# A nanobody against a Polynucleobacter ADP-ribosyl-(dinitrogen reductase) hydrolase

A loop isoleucine was the most distinctive residue of this site on the Polynucleobacter ADP-ribosyl-(dinitrogen reductase) hydrolase: it offered the starting nanobody both a side chain to pack against and a backbone for hydrogen bonds.

Target sequence: MKNLVISPAIEEKLILKHQLSRKDVEQCFINRTRSYLIDDRLQHQTEPPTEWFISENDRGILIKVVFIFDDGLIYLKSAFPPNSTEVCIYNTISVPY

Starting nanobody: QVQLVESGGGVVQPGRSLRLSCAASGFIPHPYMKGWYRQAPGKQRELVASIYIKVPRKNYADSVKGRFTISRDNSKNTMYLQMNSLKPEDTAVYYCATIELPGGNLTFYWGQGTQVTVSS

Predicted complex (target, then binder):
Amino acid sequence: MKNLVISPAIEEKLILKHQLSRKDVEQCFINRTRSYLIDDRLQHQTEPPTEWFISENDRGILIKVVFIFDDGLIYLKSAFPPNSTEVCIYNTISVPY
Amino acid sequence: QVQLVESGGGVVQPGRSLRLSCAASGFIPHPYMKGWYRQAPGKQRELVASIYIKVPRKNYADSVKGRFTISRDNSKNTMYLQMNSLKPEDTAVYYCATIELPGGNLTFYWGQGTQVTVSS
């Protein structure tokens, strides 16, 4: 996924804190089955808005992905395993594909 | 004392159109999103269309994309669902909802629902 931009600081945090790689994040975008959601804390404060979704890597591990889409590029902000509340929210207010 | 009242449901033949309305009264201090959910007999309630309050973004489930259009008229505090090319699989009770998500806490304001039946 050449349009996925991950800063060195974010990539280090993914690996060290969450044992996740760029490949895990790419798989989440490919495997996504429901819409993106706009982050409500930043819905009116940023342009473009911060967006998030929950998907699986190819091993079936749930990962919450937070990003900004700007001018054809995806800027990763974070990725980590979601809690059950976040999964419930996502499945309730996103639309299924 | 928030009230959402749906109207516009009914019985129609396949291929026909219906327009659902959701009139809201009362005050919701921090609305995040509005949506139309539907529930067919024996199925879970599912979100089929949504519209954000503060950004120009709409979302549709693949099952209705290209046939359904969500819209709102802020002057009337009313949300609409235009349903074209209706199919028997669209038969369900349709609920409008307004959603708050302050601090990640999900709060729904639901209408009572309106029946849509698509049959020949």

All structures and binding changes here were predicted by computation, and none was measured. Numbering runs sequentially along each chain, without an antibody scheme.

The binder's CDR1 and CDR2 met that isoleucine, target I38. CDR3 lay against the helix carrying target I89, T92 and I93, while the framework followed the target from T92 to its last residue, Y97. Each round edited the template, meaning the best design so far, and was compared with it. All edits were to the binder.

## The I38 loop and its surroundings

Round 1 combined R57Y and L101Q, and predicted affinity fell. Binder R57 had packed against target I38 and formed a salt bridge with E51; tyrosine kept I38 and reached P49 but lost the bridge. Binder L101 had touched target D40 and I89, whereas glutamine met R41. Binder I99 and L106 also lost target I93 and T92, respectively, although binder F108 gained I93. A looser hold on the helix may have contributed.

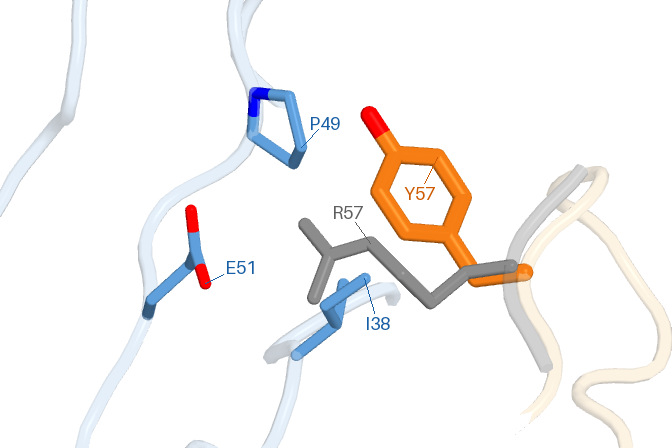
R57Y beside target I38, P49 and E51, with the old side chain gray, the new one orange and target residues blue. Dashes in these pictures mark polar contacts in a single prediction; some don't hold up in repeat predictions, and the text doesn't count them.

With Y52K and I99V, round 2 ranked worse. Binder Y52 had packed against target I38 and hydrogen-bonded to its backbone, and binder I99 had touched target I93. No reliable pose emerged, so new contacts were unknown. Losing the aromatic ring or shortening the contact with the helix could each have been costly.

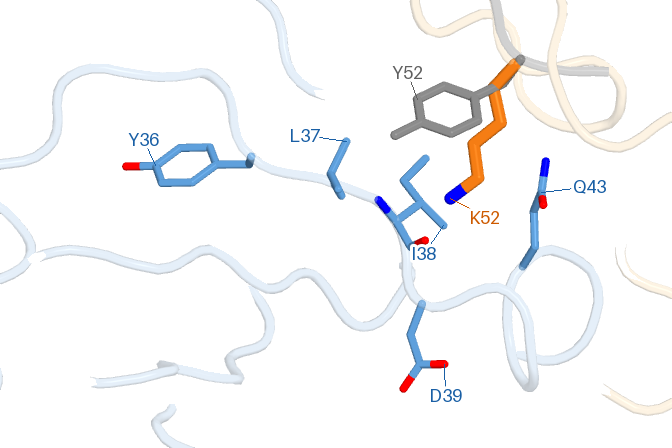
Y52K laid onto the template's pose, near target L37, I38 and D39.

Round 3 paired Y32H with R57W and lowered predicted affinity. Binder Y32 had hydrogen-bonded to the target I38 backbone and rested against D40. The variant could not be placed with confidence. Histidine may have been too short to preserve that bond, though the loss of arginine's charge was not tested separately.

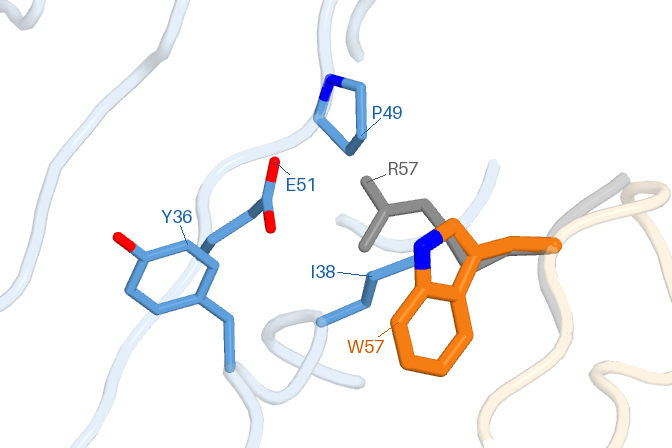
R57W overlaid on the template's pose, with target I38, P49 and E51.

Round 4 tried Y32H with R57V and ranked far worse. Its pose was also uncertain, but it differed from the previous variant only at binder position 57. Alongside H32, valine therefore fared worse than tryptophan, perhaps because a small side chain covered less of target I38.

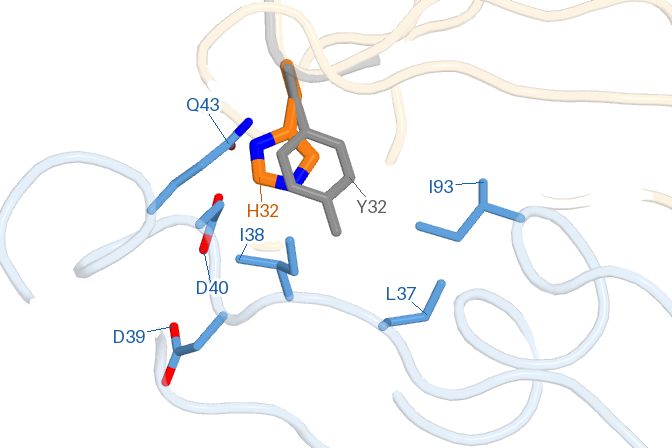
Y32H in the template's pose, among target I38, D40 and I93.

V55Q and P102L, in round 5, left predicted affinity about the same. Glutamine packed against target I38 as valine had, and neither residue at binder position 102 made steady contact. Binder I99 slipped from target I93, and binder L106 from target T92. Round 1 had shared those losses, which suggested that they alone did not explain its decline. The template was kept.

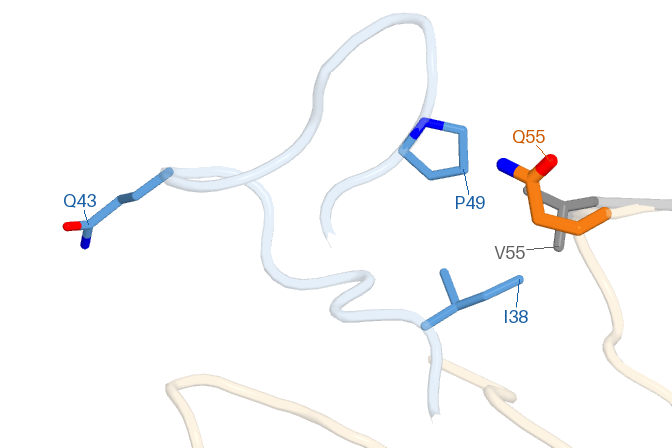
V55Q beside target I38, Q43 and P49.

## The helix, the tail and the rim of the loop

Round 6 introduced I99F and G103T, and predicted affinity fell sharply. Binder I99 had met target I93, while binder G103 had no steady partner. The new geometry was unresolved; phenylalanine may have crowded the helix, or threonine may have restricted a CDR3 turn that glycine allowed.

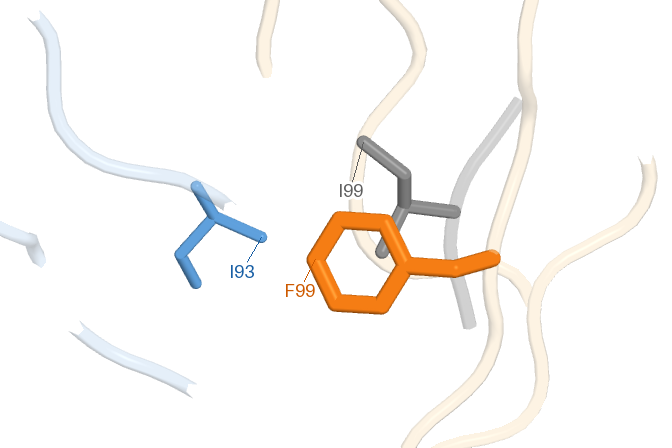
I99F next to target I93.

The K54S and R57Y variant of round 7 ranked far worse. Binder K54 had lain against target Q43, and binder R57 had paired with target E51. No dependable pose was found. Removing both positive charges near a surface carrying target D40 and E51 was a plausible cause.

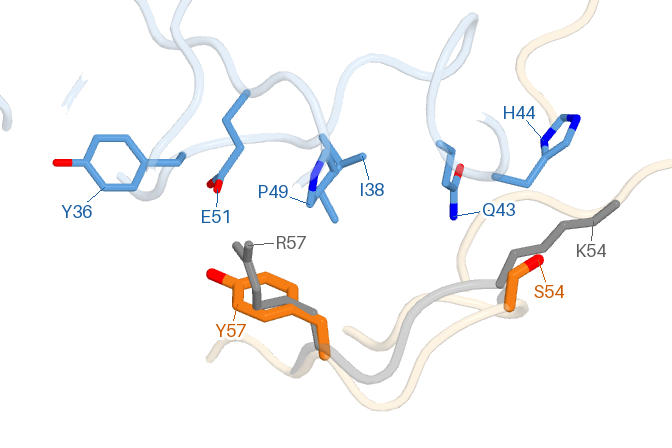
K54S and R57Y laid onto the template's pose, near target I38, Q43 and E51.

In round 8, I53L and F108E brought a large drop in predicted affinity. Binder I53 had made no steady contact, whereas binder F108 had covered target T92. The variant's placement was uncertain, but a glutamate there might have had to shed water without finding a compensating charge.

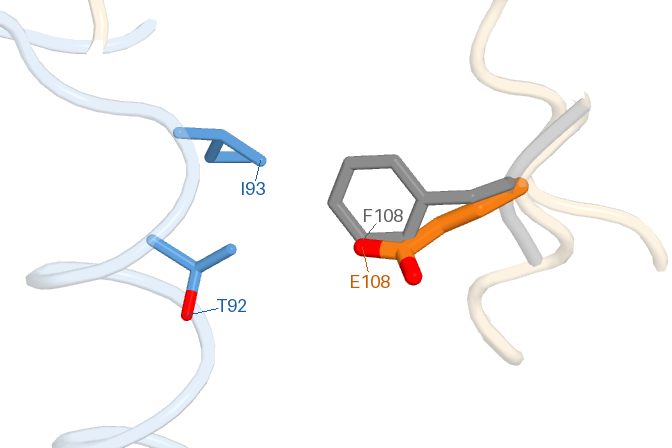
F108E on the template's pose, beside target T92 and I93.

Round 9 made N59I and G104Y and ranked far worse. Binder N59 had rested on V95 in the target's tail, and binder G104 had only grazed target I89. With no trustworthy pose, the contacts could not show whether the branched isoleucine, the bulky tyrosine or both were responsible.

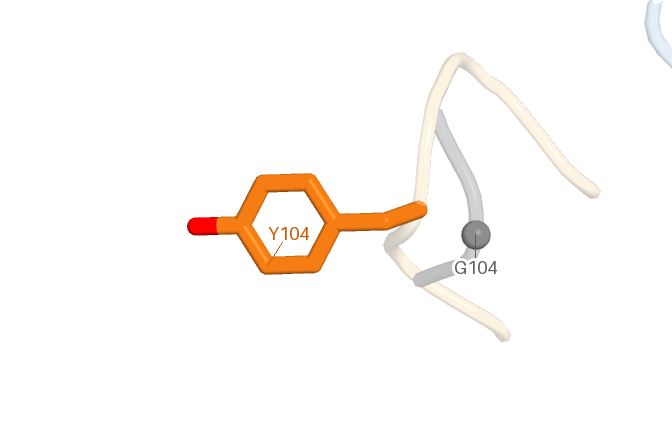
G104Y laid onto the template's pose, with no target residue close enough to draw.

Round 10 combined V55F and R57W, and the ranking was essentially unchanged. Both aromatic rings kept their predecessors' contact with target I38 and added P49, while the salt bridge to target E51 disappeared. That bridge thus seemed dispensable here, possibly because broader nonpolar packing made up for it. Neither edit was carried forward.

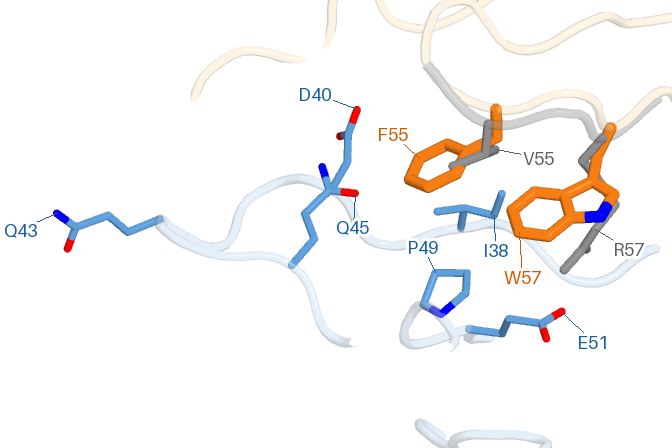
V55F and R57W around target I38, P49 and E51.

## The helix around I89, T92 and I93

Predicted affinity dropped steeply in round 11, which combined M33K and L101R. Binder M33 had brushed target I93, and binder L101 had packed against target D40 and I89. The new contacts could not be established. Despite the nearby aspartate, long charged side chains probably suited this isoleucine-rich patch poorly.

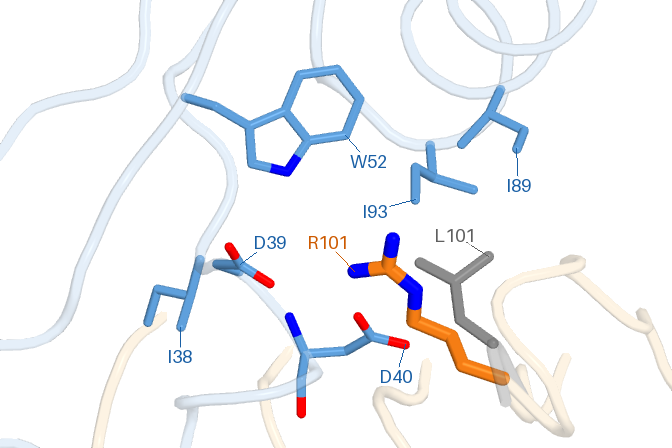
L101R overlaid on the template's pose, near target D40, I89 and I93.

Round 12, with M33F and S50W, ranked far worse. The original residues had only skimmed target I93 and V95, respectively, and the variant had no reliable pose. Light contact need not mean spare room: either ring might have collided with the target or displaced neighboring binder side chains.

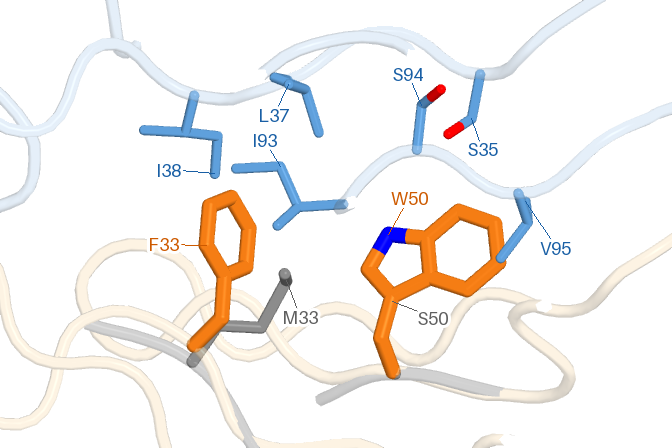
M33F and S50W in the template's pose, with target I38, I93 and V95.

I99L and L106T followed in round 13, and predicted affinity fell a long way. Binder I99 had touched target I93, and binder L106 had spanned target I89, T92 and I93. The pose was doubtful, but a shorter, polar threonine and a differently branched leucine could each have weakened the fit to the helix.

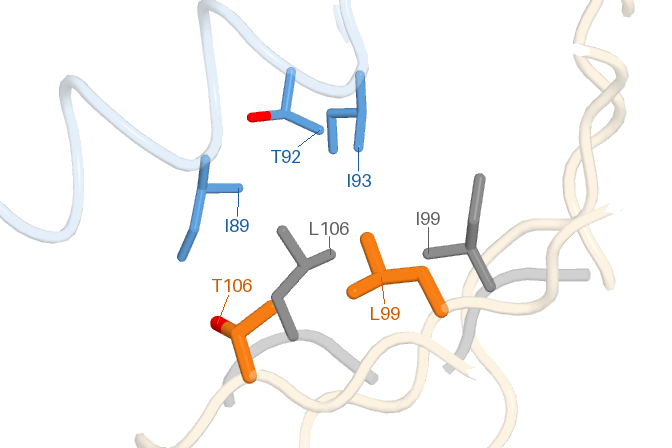
I99L and L106T beside target I89, T92 and I93.

Round 14 tested K54R with L106V and ranked far worse. Arginine kept the charge at the position that had met target Q43, and valine kept the one facing the helix nonpolar, yet no convincing pose resulted. Together with round 13, this suggested that leucine's reach mattered at binder position 106, although neither round isolated it.

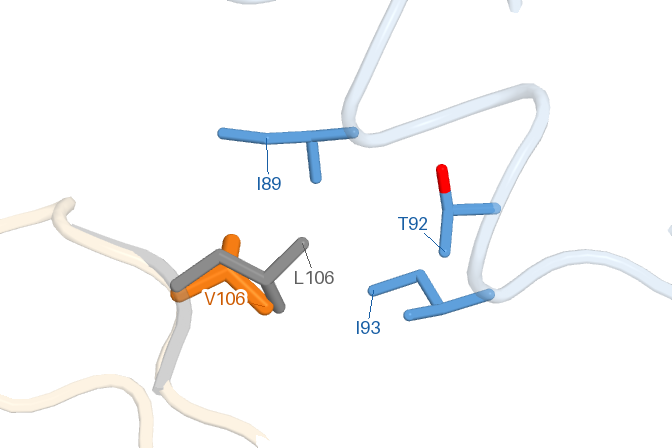
L106V laid onto the template's pose, near target I89, T92 and I93.

Round 15 paired I53N with G104L, and predicted affinity rose greatly. Binder position 53 had no steady contact before or after. Leucine packed against target I89, which glycine had hardly reached, and binder Y32 gained contact with target I93. Better nonpolar coverage of the helix was the likeliest explanation, though N53 might have helped indirectly. Leucine may also have fitted where round 9's tyrosine could not. This variant became the template.

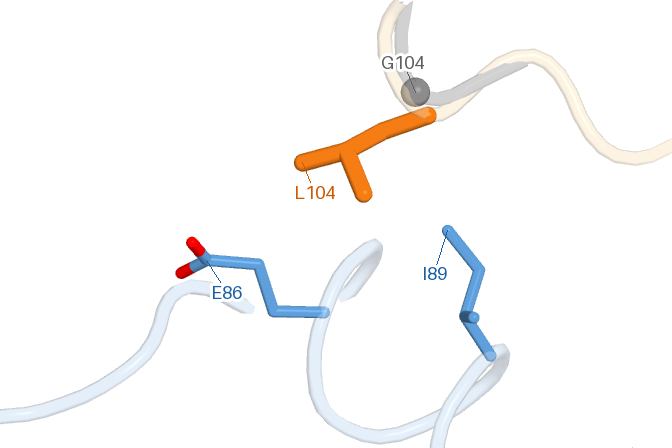
G104L beside target E86 and I89.

Adding I28V and F108L in round 16 gave a design that ranked better than that new template. Binder position 28 remained without a steady partner. Leucine kept phenylalanine's contact with target T92, and binder L104 now also reached target E86. A smaller nonpolar residue may have let CDR3 settle along the helix, but the edits' effects could not be separated. Both were retained.

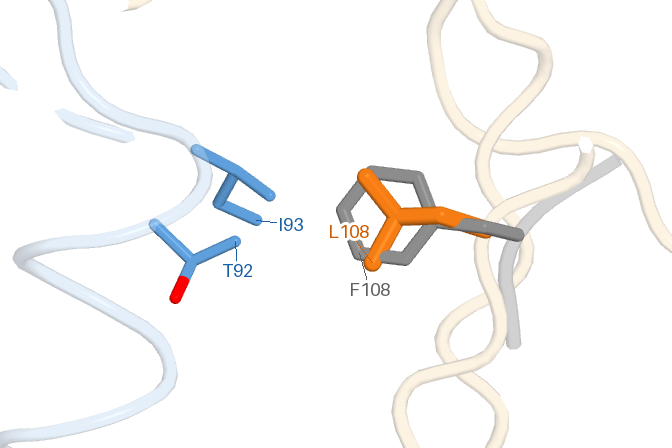
F108L beside target T92 and I93.

## The whole interface

The best design came from round 16. It carried I28V, I53N, G104L and F108L, ranked far better than the start and had a confidently predicted interface.

Final nanobody: QVQLVESGGGVVQPGRSLRLSCAASGFVPHPYMKGWYRQAPGKQRELVASIYNKVPRKNYADSVKGRFTISRDNSKNTMYLQMNSLKPEDTAVYYCATIELPGLNLTLYWGQGTQVTVSS

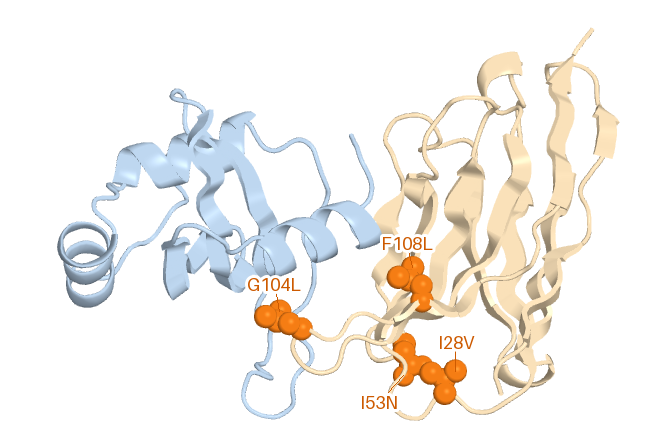
The final complex, with the target pale blue, the binder pale orange and side chains that differ from the start as orange spheres.

At the target's loop, the predictions favored keeping binder Y32 and Y52, whose tyrosine side chains hydrogen-bonded to the target I38 backbone. Binder K54 and R57 ended in salt bridges with target D40 and E51, although aromatic rings at both 55 and 57 served about as well as valine and arginine. Further along the target, binder Y37 and D62 bonded to the backbone of T92 and P96, respectively, while binder L47, N59 and A61 packed along the tail. The framework contacts were never varied.

At the helix, the predictions favored medium-sized aliphatic side chains: binder I99 against target I93, and leucines at binder positions 101, 104, 106 and 108 across target I89 and T92. Because edits always came in pairs, the cautions for individual positions remained inferences. The rankings argued against charged or polar residues on that face, shortening L106, placing large rings at 33, 50, 99 or 104, and removing the positive charges at 54 and 57 together.